A helical minibinder against a DUF892 family protein from Mucilaginibacter

The starting design is a 77-residue minibinder that lays two helices against a mostly helical face of its target, a DUF892 family protein from Mucilaginibacter. Every structure and outcome described here is computed, and none rests on a binding measurement.

Target sequence: MENESGKVFAPLNSGAEKLQSFFMEHLNRLYCAKAHIIERLPDIADADCFRSIKGTINETIERAEVQVYKMDQIYNLFKTQYSFDTVSNLVSFLEKSFTNFQWNMTDPDLGLIMILSYLSFIECLEGASVHILKMLAIKLQNEKLSFLLREDFVNVDSTLASQLTNMYTETAHY

Starting design: MRRREFRRAYRRNRREFLDAFDDAGGRRSSEEDAVLRFRFFSTFRRLFRAYLDSGGRVDDDDIKYILRAVKRAFRRR

Folding the sequences together gives this model.
Amino acid sequence: MENESGKVFAPLNSGAEKLQSFFMEHLNRLYCAKAHIIERLPDIADADCFRSIKGTINETIERAEVQVYKMDQIYNLFKTQYSFDTVSNLVSFLEKSFTNFQWNMTDPDLGLIMILSYLSFIECLEGASVHILKMLAIKLQNEKLSFLLREDFVNVDSTLASQLTNMYTETAHY
Amino acid sequence: MRRREFRRAYRRNRREFLDAFDDAGGRRSSEEDAVLRFRFFSTFRRLFRAYLDSGGRVDDDDIKYILRAVKRAFRRR
């Protein structure tokens, strides 16, 4: 974007460029986690063992899509798009976490703890990333960015995590 | 509603999505190809958004067109 001042040359400020690069890394991580929910969580939404919480699973997916849509606006501010190259290892980890526990229809307790584990990691990642992104937006003195980040992007739903925990602990007669 | 349209389109057309991934050389159930499948998914979402923004709605024939475009943009690693 050409700025309103009509500057001919972009500033060559390595400090601000490094802050923006670090911001983009955290933004990409946050996007990756939410996009992975949208891609993969539907695979369990129709499972019989999760029928009682299907509504909450669907709400979690929907919130992730709304948040990714808002993140598209942040990417537009930087005139860039999601960079896959910086998050491929995170994608591999999230996928392995999702598939290593095998969605097992014959052992619903394993299914519950596996989903809870997956969502708990994402919640931690989201919380840390959102915190850092808000701090960096202030440091970058970008009011539009701070405005877009004012909403809570930590949205692995505490309701879903609580429901999964309750379902697991209520059946845990070990 | 534009914010919810991709999610619903993806879920209705998940079989077509996976078929397109297979056609592009991916292995839909392979852990080794999971990163590639996620990249295919992200590209599909990006093109879906662009198409929706240009035309205001996306039907099932449009989905097939978009998935063909994703396949053309994609190369197996």
């Amino acid at each position: 974007m050409e700025n309103e001042s009509g500057k001919v040359f972009a500033p060559l400020n390595s400090g601000a460029e490094k802050l923006q690069s670090f911001f983009m890394e955290h933004l990409n991580r946050l996007y990756c986690a939410k996009a992975h929910i949208i891609e993969r969580l539907p695979d369990i939404a129709d499972a019989d063992c999760f029928r009682s919480i299907k509504g909450t699973i669907n709400e979690t997916i929907e919130r992730a899509e709304v948040q990714v849509y808002k993140m598209d606006q942040i990417y537009n501010l930087f005139k860039t798009q999601y960079s896959f190259d910086t998050v491929s290892n995170l994608v591999s980890f999230l996928e392995k976490s999702f598939t290593n526990f095998q969605w097992n229809m014959t052992d619903p307790d394993l299914g519950l703890i596996m989903i809870l584990s997956y969502l708990s990691f994402i919640e931690c990642l989201e919380g840390a990333s959102v915190h850092i992104l808000k701090m960096l937006a202030i440091k970058l003195q970008n009011e539009k960015l701070s405005f877009l980040l004012r909403e809570d992007f930590v949205n692995v739903d505490s309701t879903l995590a609580s429901q999964l925990t309750n379902m697991y602990t209520e059946t845990a007669h070990y | 509603m534009r914010r919810r349209e991709f999610r619903r389109a993806y879920r209705r057309n998940r079989r077509e999505f996976l078929d397109a991934f297979d056609d592009a050389g991916g292995r839909r159930s392979s852990e080794e190809d999971a990163v590639l499948r996620f990249r295919f998914f992200s590209t599909f979402r990006r093109l879906f958004r662009a198409y929706l923004d240009s035309g205001g709605r996306v039907d099932d024939d449009d989905i097939k067109y978009i998935l063909r475009a994703v396949k053309r943009a994609f190369r197996r690693r």

On the binder's first helix, R4, R7, R11 and R14 meet a largely acidic stretch of the target that includes D43, E62 and E65, while Y10 hydrogen bonds to the backbone of target E39. On the second helix, F38 nestles among target C32, A35, H36, Y82, F84 and V91, with binder F41 beside it and several arginines nearby. Each design below adds one mutation to the best design so far and is compared with it.

Design 1. The mutation is A to S at position 34, in the second helix, where alanine rests against target E95. The design ranks far lower. Serine still touches E95, though binder V35 loses contact with target S88. So small a shift hardly explains the result, but serine's weaker preference for helices may contribute.

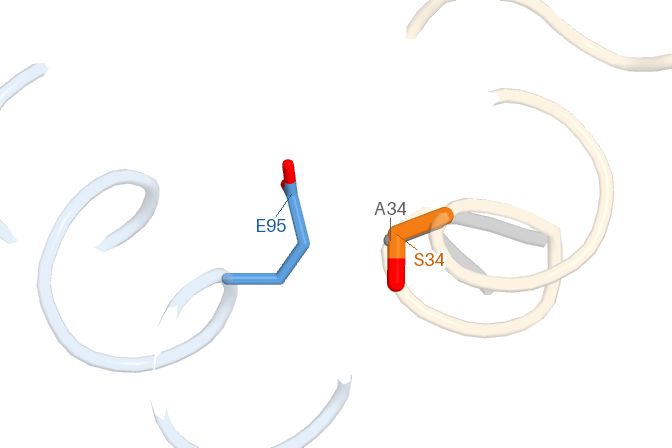
A to S at position 34 beside target E95, with the old side chain in gray, the new one in orange and target residues in blue. Only one of the repeated predictions is pictured each time, with dashes for its possible hydrogen bonds; the discussion ignores those that don't recur across predictions.

Design 2. R to Y at position 45 replaces a second-helix arginine that hydrogen bonds to target Y31, forms salt bridges with E65 and D72, and lies against V68. The predicted loss is large. The calculation cannot place the binder reliably, so new contacts are unknown. A neutral, rigid ring presumably cannot replace a flexible cation between two acids.

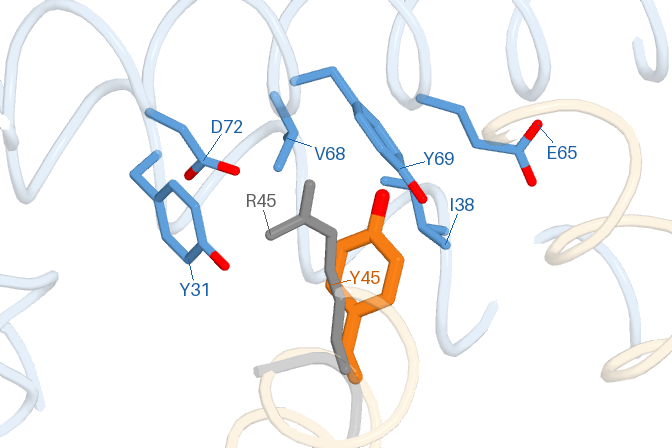
R to Y at position 45, with target Y31, I38, E65, V68, Y69 and D72.

Design 3. A to P at position 34 changes the alanine next to target E95. Computed binding goes down. Proline keeps that contact, but binder R37 trades its salt bridge with target E95 for one with D43. Proline lacks a backbone hydrogen bond donor and may distort this part of the helix.

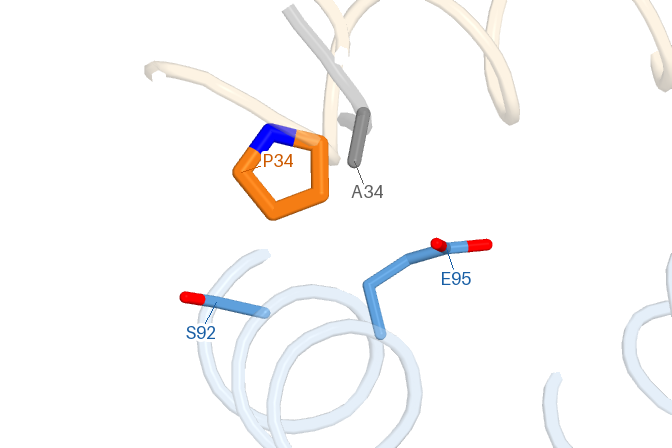
A to P at position 34, with target S92 and E95.

Design 4. In the first helix, R to V at position 3 replaces an arginine lying against target Y69. The mutation is disfavored by the calculation. Valine touches target E65 and V66 instead, binder R46 loses its hydrogen bond to target Q81, and binder R11 comes near the like charge of target K54. The arginine's reach and positive charge probably suit this acidic neighborhood better.

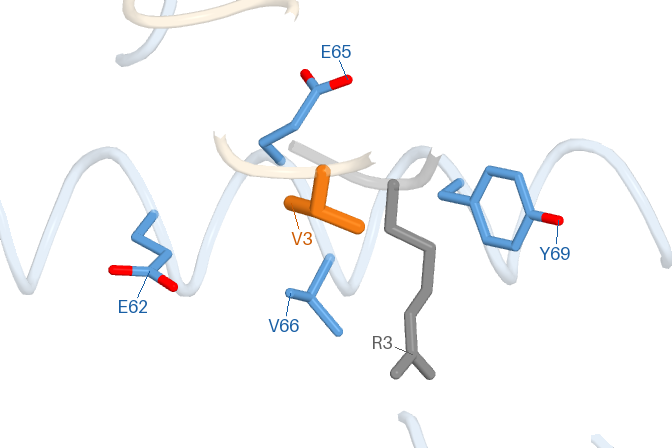
R to V at position 3, with target E62, E65, V66 and Y69.

Design 5. R to W at position 3 puts a large aromatic residue where arginine meets target Y69. This is predicted to impair binding severely. Tryptophan retains Y69 and adds target V66, so touching Y69 is not enough. Both replacements remove a flexible, positive side chain, which may be what this position needs.

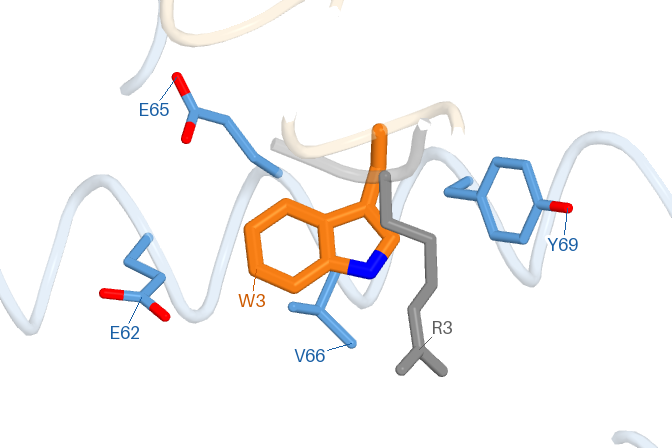
R to W at position 3, with target E62, E65, V66 and Y69.

Design 6. F to K at position 41 changes the second-helix ring that covers target A35, I38 and E39. Computed binding falls sharply, and no dependable bound arrangement emerges. Although lysine could in principle pair with E39, it is likely a poor cover for the nonpolar A35 and I38.

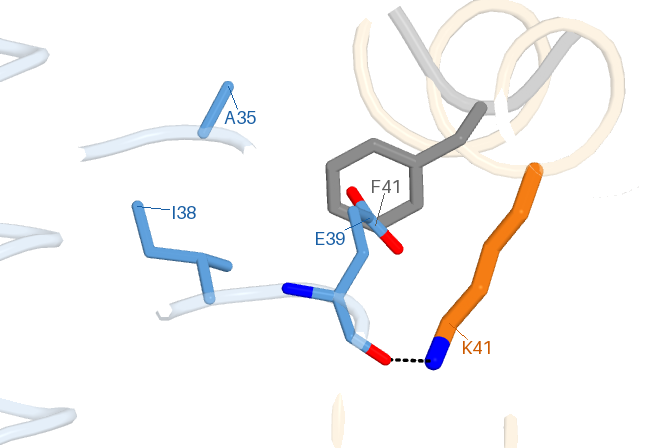
F to K at position 41, with target A35, I38 and E39.

Design 7. S to V at position 42 alters a second-helix serine that only grazes target Y82. The result is a predicted gain, and this becomes the best design so far. Valine packs against both target Y31 and Y82, while the contacts of binder V35 with target S88 and binder F38 with target Y82 lapse. Its nonpolar branches probably fill space beside the two rings that serine leaves open.

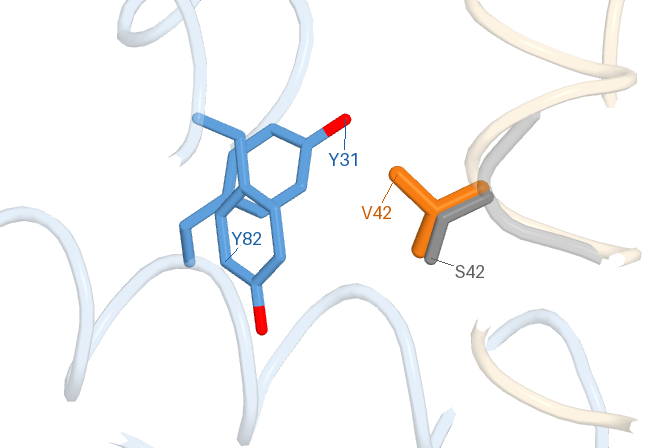
S to V at position 42, with target Y31 and Y82.

Design 8. With V42 carried forward, R to N at position 39 shortens a second-helix side chain resting on target F84. The calculation strongly disfavors it. Asparagine scarcely reaches F84, and binder R7 loses its salt bridge and backbone hydrogen bond with target E65, although binder V35 regains target S88. Arginine's length probably lets it lie along the aromatic ring as a short amide cannot.

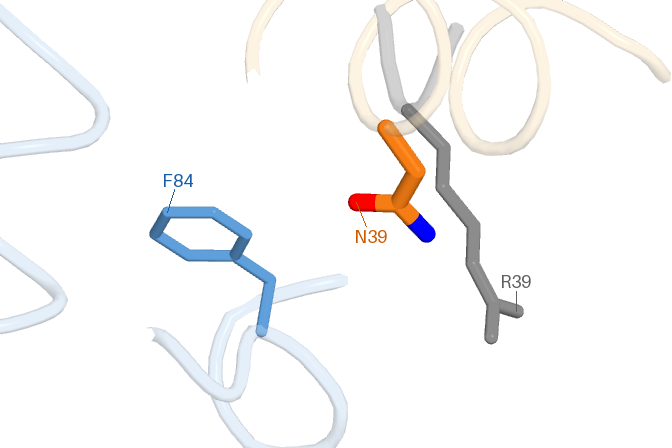
R to N at position 39, with target F84.

Design 9. V to E at position 35 introduces a charge where valine, in the second helix, touches target V91 and S92. The ranking is essentially unchanged, and valine is kept. Glutamate contacts target S88 and V91, while binder R49 loses a salt bridge with target D72. The site may be open enough for the carbon stem to pack while the charge stays in water.

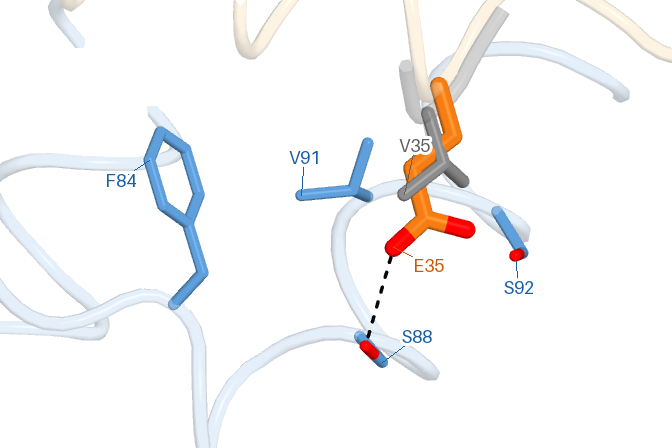
V to E at position 35, with target F84, S88, V91 and S92.

Design 10. R to Y at position 45 is now made alongside V42, in a design where the arginine hydrogen bonds to target Y31, touches V68 and pairs with D72. It ranks far lower. Tyrosine keeps only V68. Despite a few new contacts elsewhere, binder F41 parts from target A35 and binder V42 from target Y31, suggesting that the ring both forfeits polar bonds and unsettles its neighbors.

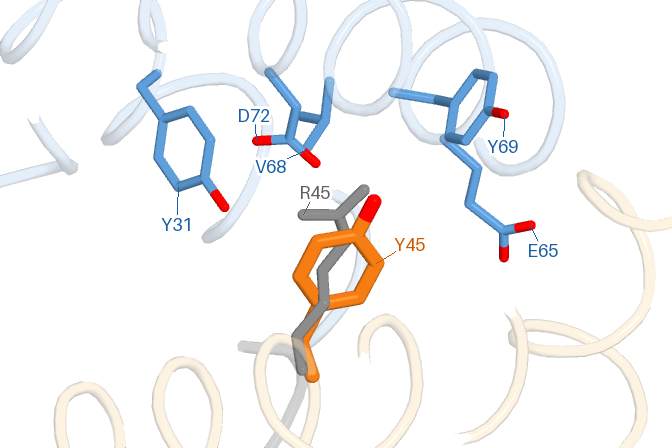
R to Y at position 45, with target Y31, E65, V68, Y69 and D72.

Design 11. I to A at position 63 trims a third-helix residue that has no consistent contact with the target. The outcome is a predicted loss. Alanine makes no such contact either, yet the first helix rearranges: binder R3 moves from target Y69 to E65, and binder R7 leaves target I61 and E62 and hydrogen bonds to the backbone of E39. The isoleucine may support the binder's own fold.

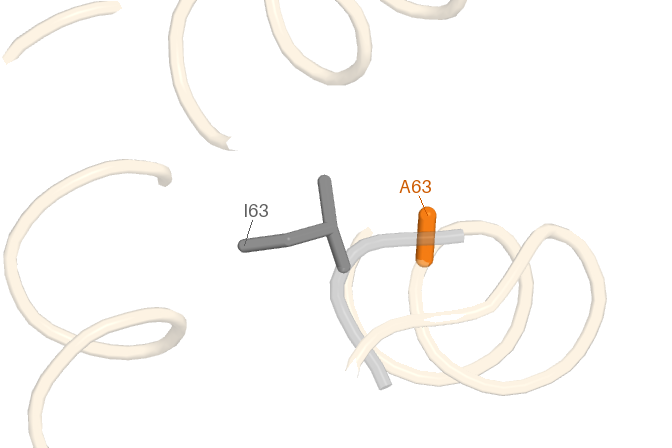
I to A at position 63, with no target residue near enough to be drawn.

Design 12. F to N at position 41 places a small amide where the ring meets target A35, I38 and E39. Computed binding goes down steeply, and the binder's placement is too uncertain to describe. Since charged and neutral polar replacements fare alike, the broad hydrophobic face of phenylalanine is probably what counts.

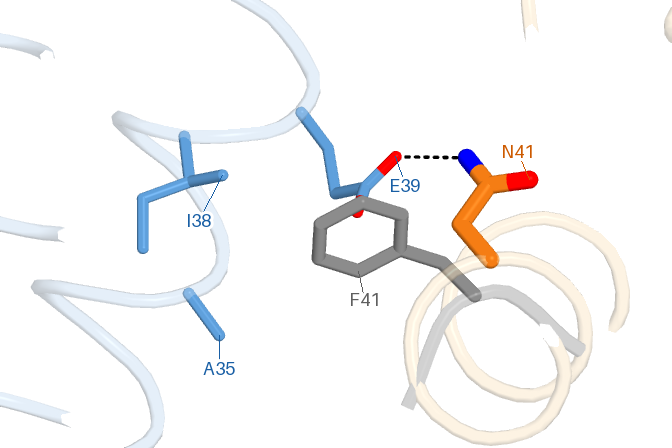
F to N at position 41, with target A35, I38 and E39.

Design 13. E to Y at position 5 changes a first-helix glutamate that just brushes target E65. The design ranks higher and becomes the best design so far. Tyrosine is equally marginal to the interface, but binder R11 gains a salt bridge with target D46. Local packing does not explain the gain, which may come from removing a negative charge near an acidic surface.

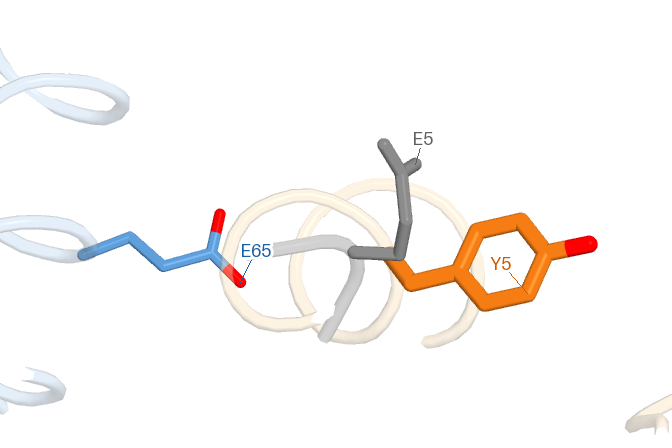
E to Y at position 5, with target E65.

Design 14. With Y5 and V42 both carried forward, R to Y at position 45 replaces the arginine engaging target Y31, V68 and D72. A large predicted loss follows. Tyrosine again retains V68 alone. Binder F6 gains contacts with target I38 and E65, but binder R3 leaves target Y69, binder F41 leaves target A35, and binder R7 loses its salt bridge with target E65. The same result in three backgrounds points to the value of the arginine's polar bonds.

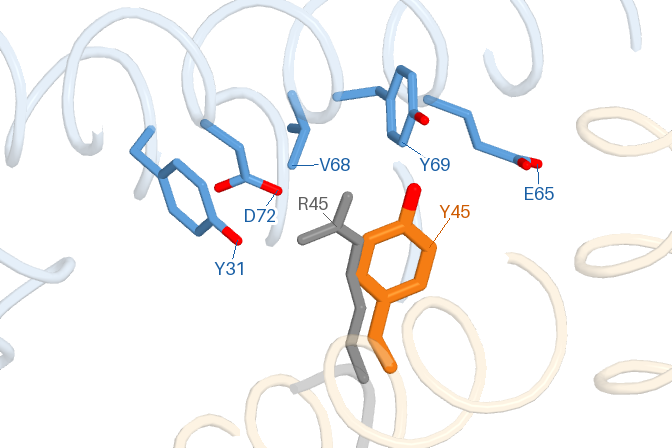
R to Y at position 45, with target Y31, E65, V68, Y69 and D72.

Design 15. F to L at position 6 replaces a first-helix ring that now only lightly touches target I38 and E65. The mutation is strongly disfavored by the calculation. Leucine contacts target Y69, while binder R7 shifts toward target V66, losing I61 and both its salt bridge and backbone hydrogen bond with E65. The ring may help seat the first helix despite its slight direct contact.

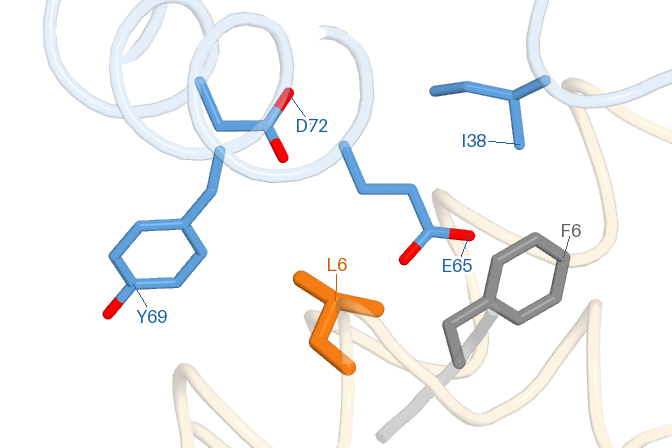
F to L at position 6, with target I38, E65, Y69 and D72.

Design 16. V to Y at position 42 enlarges the residue lying against target Y31 and Y82. This is predicted to impair binding greatly. The new ring touches the same two partners, so their identity offers no explanation. Taken with the serine result, it suggests a confined space that suits a compact nonpolar group.

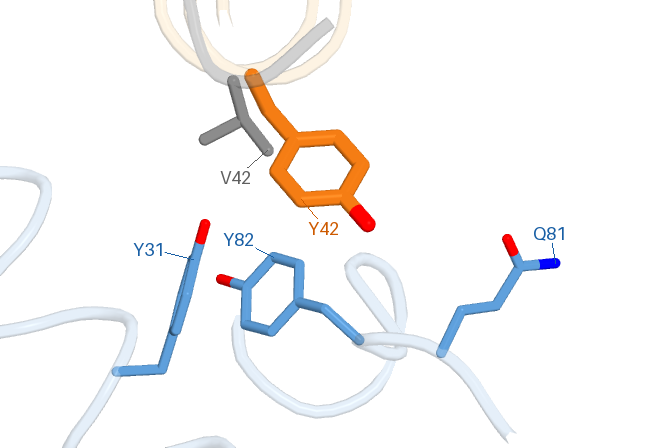
V to Y at position 42, with target Y31, Q81 and Y82.

Design 17. A to N at position 34 puts an amide in place of the methyl group touching target E95. The design ranks lower. Asparagine maintains the contact, while binder R11 loses its salt bridge with target D46. Serine, proline and asparagine all favor helices less than alanine does, a plausible shared cause, though it does not explain why serine fares worst.

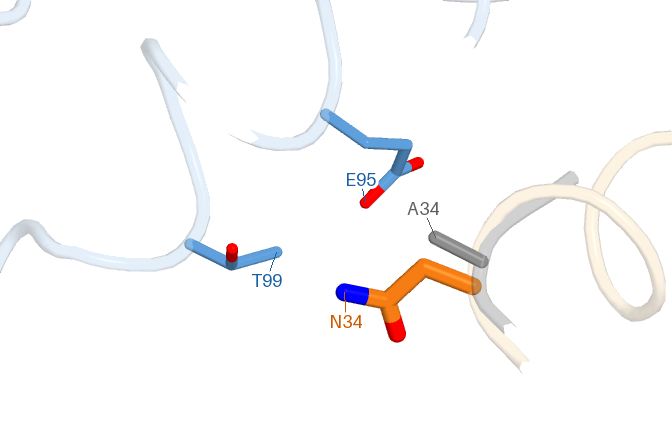
A to N at position 34, with target E95 and T99.

The best design overall is design 13, which combines S to V at position 42 with E to Y at position 5. It ranks far higher than the starting design, and its interface is predicted with confidence.

Final design: MRRRYFRRAYRRNRREFLDAFDDAGGRRSSEEDAVLRFRFFVTFRRLFRAYLDSGGRVDDDDIKYILRAVKRAFRRR

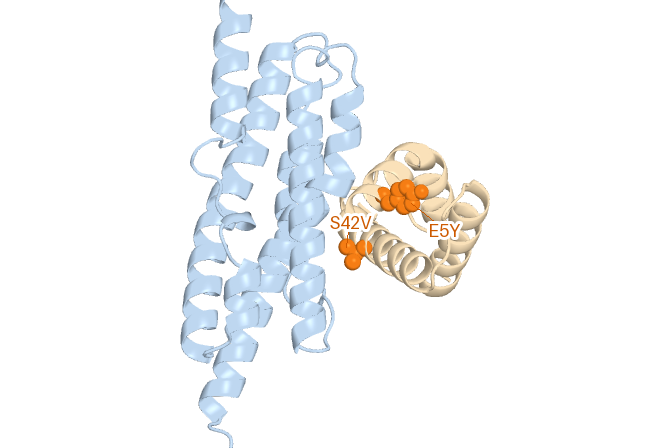
The whole final complex, with the target in pale blue, the binder in pale orange and the side chains that differ from the start as orange spheres.

Against this target, the predictions favor a nonpolar center on the binder's second helix: phenylalanine at 41 over target A35 and I38, and compact valine at 42 against target Y31 and Y82. Binder F38 also packs extensively there, although it is not varied. Around this center they favor arginines, at 45 for target Y31 and D72, at 39 for target F84 and at 3 for target Y69. Binder R4, R7, R11, R14 and R37 supply further modelled salt bridges to the target's acids, but are likewise untested.

The predictions also favor alanine at binder position 34, tyrosine over glutamate at 5, and keeping F6 and I63, which seem to act indirectly. Position 35 accepts either valine or glutamate. They disfavor polar residues at 41, tyrosine at 42 or 45, poor helix formers at 34, and the neutral replacements tried at 3 and 39.